# Tuning a nanobody against bacilliredoxin SAR1441

The starting design is a nanobody that lays its CDR3 along a strand of SAR1441, a bacilliredoxin from Staphylococcus aureus. Every structure and binding outcome here is computed, and none is measured.

Target: MNAYDAYMKEIAQQMRGELTQNGFTSLETSEEVSEYMNQVNADDTTFVVINSTCGCAAGLARPAAVAVATQNEHRPTNTVTVFAGQDKEATATMREFIQQVPSSPSYALFKGRDLVYFMPREFIEGRDINDIAMDLKDAFDENCK

Starting nanobody: EVQLVESGGGLVQPGRSLTLSCAASGFTFTSFAMGWYRQAPGKQRELVAAIFREGARYADSVKGRFTISRDNAKNSIYLQMNSLRPEDTALYYCAASKSRSLVKPDYWGQGTQVTVSS

Here is the predicted structure of the unmutated complex.
Amino acid sequence: MNAYDAYMKEIAQQMRGELTQNGFTSLETSEEVSEYMNQVNADDTTFVVINSTCGCAAGLARPAAVAVATQNEHRPTNTVTVFAGQDKEATATMREFIQQVPSSPSYALFKGRDLVYFMPREFIEGRDINDIAMDLKDAFDENCK
Amino acid sequence: EVQLVESGGGLVQPGRSLTLSCAASGFTFTSFAMGWYRQAPGKQRELVAAIFREGARYADSVKGRFTISRDNAKNSIYLQMNSLRPEDTALYYCAASKSRSLVKPDYWGQGTQVTVSS
Repeated sequence: MNAYDAYMKEIAQQMRGELTQNGFTSLETSEEVSEYMNQVNADDTTFVVINSTCGCAAGLARPAAVAVATQNEHRPTNTVTVFAGQDKEATATMREFIQQVPSSPSYALFKGRDLVYFMPREFIEGRDINDIAMDLKDAFDENCK
Repeated sequence: EVQLVESGGGLVQPGRSLTLSCAASGFTFTSFAMGWYRQAPGKQRELVAAIFREGARYADSVKGRFTISRDNAKNSIYLQMNSLRPEDTALYYCAASKSRSLVKPDYWGQGTQVTVSS
């Protein structure tokens, strides 16, 4: 492993930590994604953050998700993340469940196996973080009761 | 009461262009993501394009041919459809999403028919 690859792995671990230290389960292999998603009950809600190394993930997508997932009254049963570009097989497998044109960062919310919410990167970039958090709050309040 | 009224559909020859319009009323227009969806006979409704602020997103099948745009002063969105193909034949719906979600929009129009045939 060259020095560049080692550096990029360290940066990615910090970015994973922003989510995993706040209750998100990092799904890093195709098998982990499949096993996790196939075990959810019909009444469970699962919030998925498609993580990314980009600036809008760092400044907007991760912090907004953490704020709502840790502070909102109505919360999803499960909070998980896959890391686009870092865990390519895991991300591809999660996208088979989501079935939207690929987008990172992005948010998905499932009720059972039904996709009930999807916000693409294009609706995250350039926004006020509080407005993104309010959108997520509304999605949780509607679907996680 | 919310209303979304599509217009501009019709019969066109392959390779030609068409512009769809959707006029919105009954909600704060700038607060909603807006989108075009389409449903061909025997198929499920699918996203064509969506827009919120400066962000626009397209289905892979229409990238490079279709352009969504938004005029906040007229509470309207448009779909410019260039290089039309027979597989673009569908009922086209305007939709509005308060939550900026691309799934399960809150409001739908009645649809406008686009038919691409020689």

Numbering runs sequentially along each chain, without an antibody scheme. Binder residues S99, S101 and L102 hydrogen-bond to the target strand at Y117 and F118, with V103 packed alongside. Just beyond the strand, the target's F123 sits among the binder's A33, A50, F52, R100 and L102. Salt bridges join binder R57, R100 and K104 to target E122, D135 and D114, respectively.

Each variant is compared with the template, meaning the best design so far.

## K104->R

With K104->R in CDR3, predicted affinity is lower. Arginine keeps the positive charge and the contact with target V116, but not the salt bridge to D114. Binder R57 also loses its hydrogen bond to target S103, and either loss may contribute.

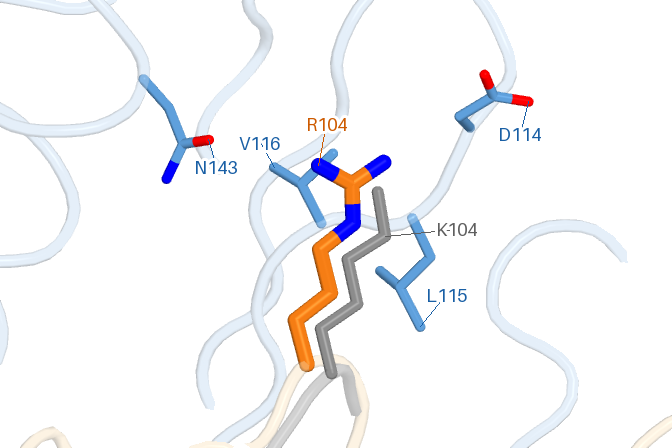
K104->R near target D114 and V116, with the old side chain gray, the new one orange and target residues blue. Here and below, any dashes link polar atoms that lie close in one sampled model; only those that persist from model to model count as bonds in the text.

## G55->N, R57->D and L102->F

Combining G55->N and R57->D in CDR2 with L102->F in CDR3 raises predicted affinity, making this the template. Where glycine only grazes the target, N55 hydrogen-bonds to the backbone of its E122 and E125.

The other mutations look costly. D57 replaces a salt bridge with a like charge beside target E122, and F102 keeps target F123 but gives up F118 and P120. N55 may outweigh these losses, though this variant cannot separate the three.

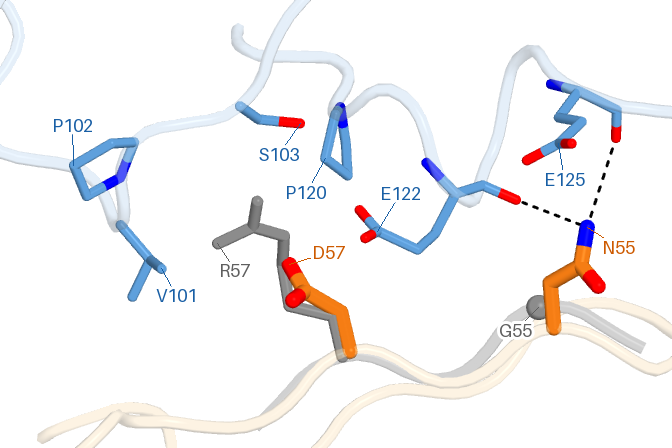
R57->D and G55->N with target P120, E122 and E125.

## N55->K

N55->K is expected to give a much weaker binder. No reliable pose emerges, so the new contacts are unknown. A long, charged lysine may be unable to replace the short amide's bonds to the target backbone.

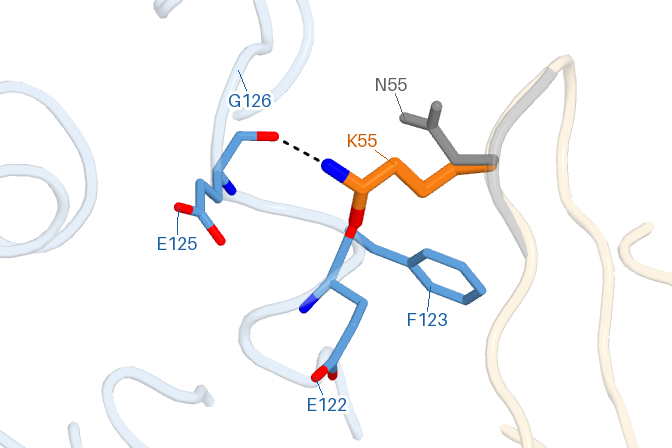
N55->K near target E122 and E125, with the old binder laid onto the new pose.

## N55->F and D57->Y

Predicted affinity is far lower with N55->F and D57->Y, and the nanobody's placement is uncertain. Phenylalanine has no side-chain hydrogen bonds to offer, and two rings may crowd target E122, but neither mutation can be blamed alone.

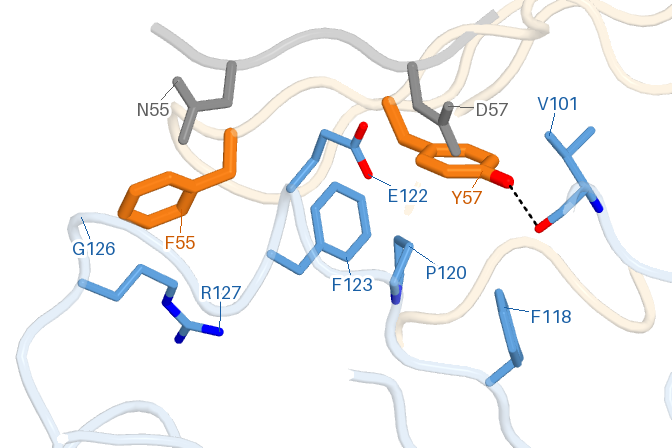
D57->Y and N55->F with target P120, E122 and F123.

## D57->V

D57->V gives higher predicted affinity and joins the template. Valine still rests against target E122 and adds contact with P120. Removing a negative charge beside glutamate, while offering proline a nonpolar neighbor, plausibly explains the gain.

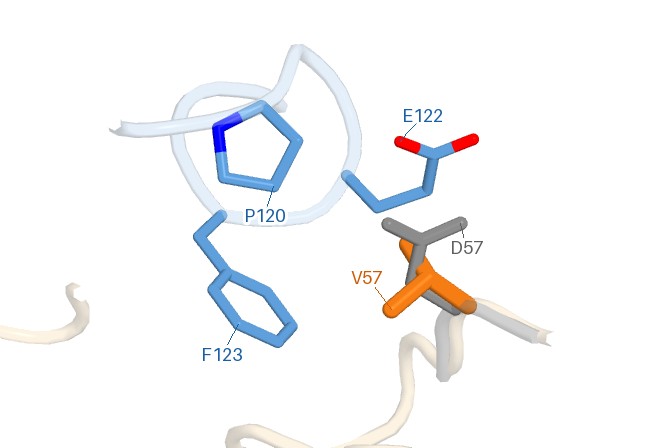
D57->V beside target P120, E122 and F123.

## N55->G and S101->N

Pairing N55->G with S101->N in CDR3 lowers predicted affinity sharply. Glycine forfeits the bonds to target E122 and E125, while N101 keeps the bond to target F118 and adds one to the V116 backbone. This fits an important role for N55, although N101 may carry its own cost.

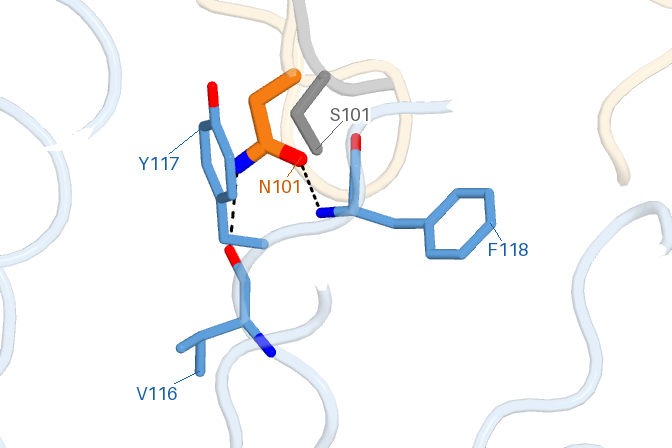
S101->N along target V116, Y117 and F118.

## S101->L

A much weaker binder is expected from S101->L. Serine lies against target Y117 and bonds to the F118 backbone, whereas leucine merely brushes F123. Binder S99 also loses its backbone bond to target Y117, suggesting that a bulky, nonpolar group unsettles the loop's fit along the strand.

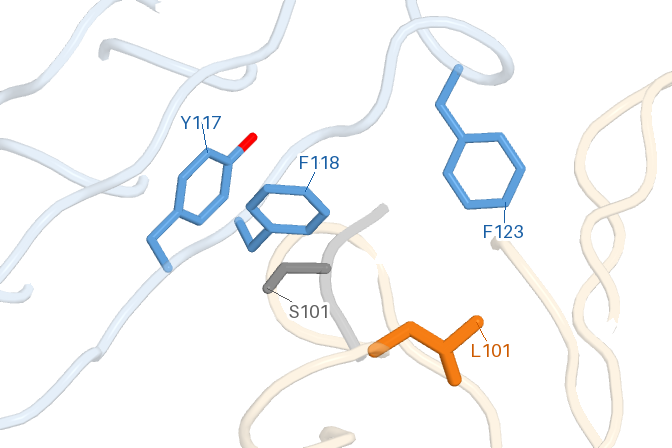
S101->L with target Y117, F118 and F123.

## A33->M

In CDR1, A33->M leaves predicted affinity lower. Methionine makes fuller contact with target F123 than alanine does, and binder F102 gains contact with target F118 as binder V103 loses it. These mixed changes do not clearly explain the decline.

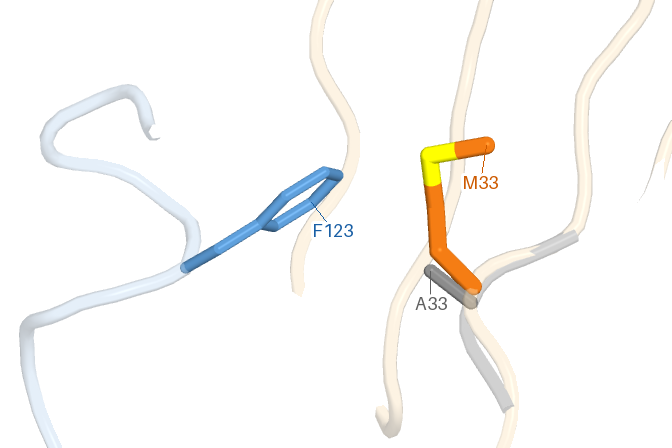
A33->M beside target F123.

## K104->L

Predicted affinity falls steeply with K104->L. Both the template's lysine and the leucine only skim target V116, so local contacts offer no explanation. Farther away, binder N55 loses its bond to target E125, which may reflect a shifted pose.

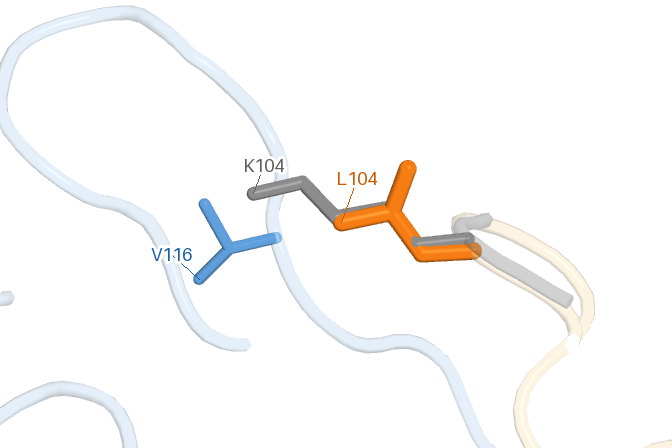
K104->L beside target V116.

## Y58->F and F102->W

The variant carrying Y58->F in CDR2 and F102->W in CDR3 is expected to be a weaker binder. Either ring at position 58 hardly reaches target V101. Tryptophan bonds to target Q100 and contacts V101, F118 and P120, but leaves F123. That departure, or the lost bond from binder N55 to target E125, may offset the gains.

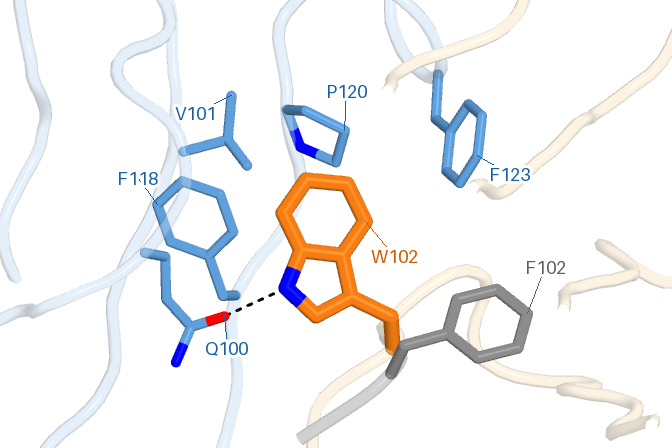
F102->W among target Q100, V101, F118, P120 and F123.

## R53->G, S101->N and K104->N

Together, R53->G, S101->N and K104->N yield lower predicted affinity. Glycine removes a positive CDR2 charge near target R127, and both asparagines bond to the backbone of target V116. These changes look favorable and leave the result unexplained, though binder S99 and V103 lose some packing on the strand.

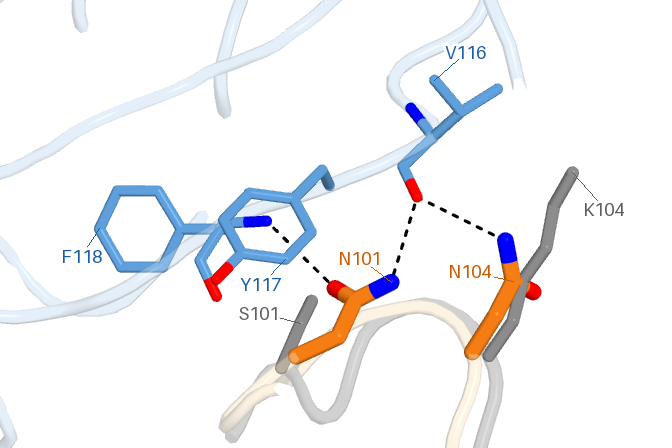
S101->N and K104->N along target V116, Y117 and F118.

## V57->R, Y58->L and R100->Y

With V57->R, Y58->L and R100->Y, the nanobody is expected to be a far weaker binder. Its pose is too uncertain to read. Tyrosine cannot reproduce the salt bridge from binder R100 to target D135, but replacing valine beside target P120, or the ring at binder position 58, could also matter.

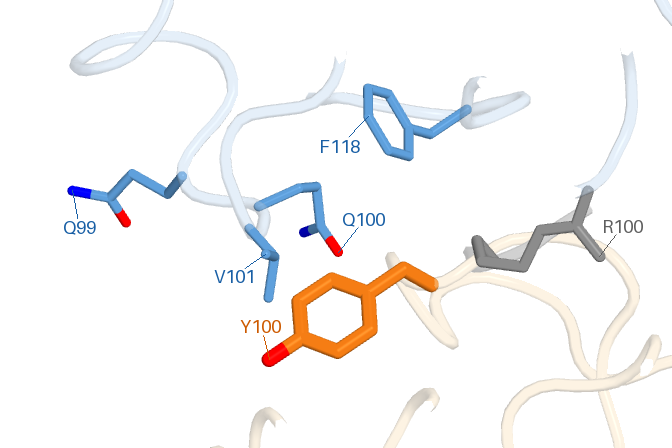
R100->Y with target Q99, Q100, V101 and F118, with the old binder laid onto the new pose.

## F52->Y, S99->R and S101->N

Predicted affinity is lower after F52->Y, S99->R and S101->N. In CDR2, Y52 retains the contacts with target F123 and R127. In CDR3, R99 trades packing on target Y117 for contact with D138 and a salt bridge to E142, and N101 again bonds to target V116. No single cause stands out, although every combination containing N101 has fallen short of its template.

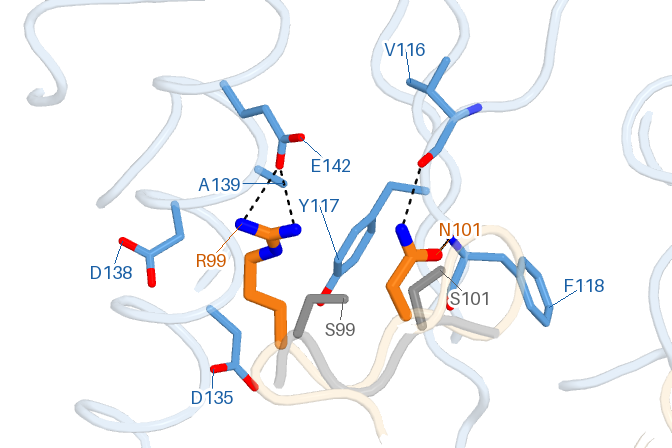
S99->R and S101->N with target V116, Y117, D138 and E142.

## S101->D and F102->L

S101->D with F102->L is expected to make a stronger binder, and both mutations are kept. Aspartate preserves serine's contacts with target Y117 and F118. Leucine, the starting residue, restores the backbone-to-backbone bond with target F118 and touches F118, P120 and F123 at once. Its branched side chain may fit better between strand and helix, though the credit belongs to the pair.

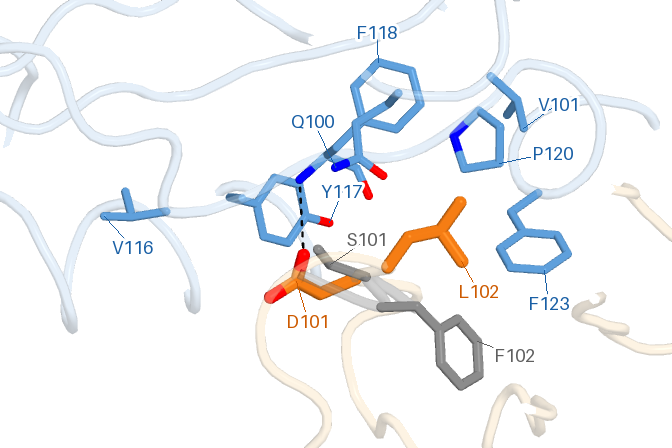
F102->L and S101->D with target Y117, F118, P120 and F123.

## What this target wants

The best design carries G55->N, R57->V and S101->D relative to the start. Its predicted affinity is far higher, and its interface is modelled with confidence.

Final nanobody: EVQLVESGGGLVQPGRSLTLSCAASGFTFTSFAMGWYRQAPGKQRELVAAIFRENAVYADSVKGRFTISRDNAKNSIYLQMNSLRPEDTALYYCAASKSRDLVKPDYWGQGTQVTVSS

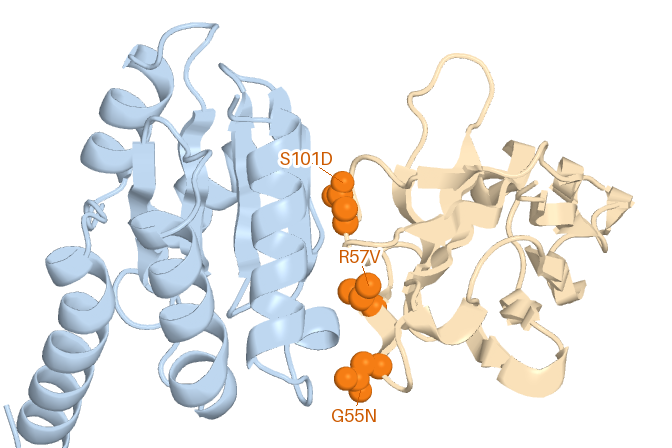
The final complex, with the target pale blue, the binder pale orange and side chains that differ from the start as orange spheres.

The predictions favor a CDR3 that follows the target strand from L115 to P120. On the binder, that means backbone bonds from S99 and L102, a short polar residue at 101 (aspartate or serine), nonpolar packing from L102 and V103, and lysine at 104. Binder A33, A50 and F52 surround target F123, while binder R100 pairs with target D135. Beside target E122, the favored CDR2 residues are a hydrogen-bonding asparagine at 55 and a small, uncharged valine at 57.

On the binder, the predictions disfavor methionine at 33, lysine at 55, aspartate at 57, leucine at 101, and arginine or leucine at 104. Asparagine at 101 is suspect, though never tested alone. Several variants add contacts yet lose predicted affinity, so each new contact is best weighed against what it disturbs.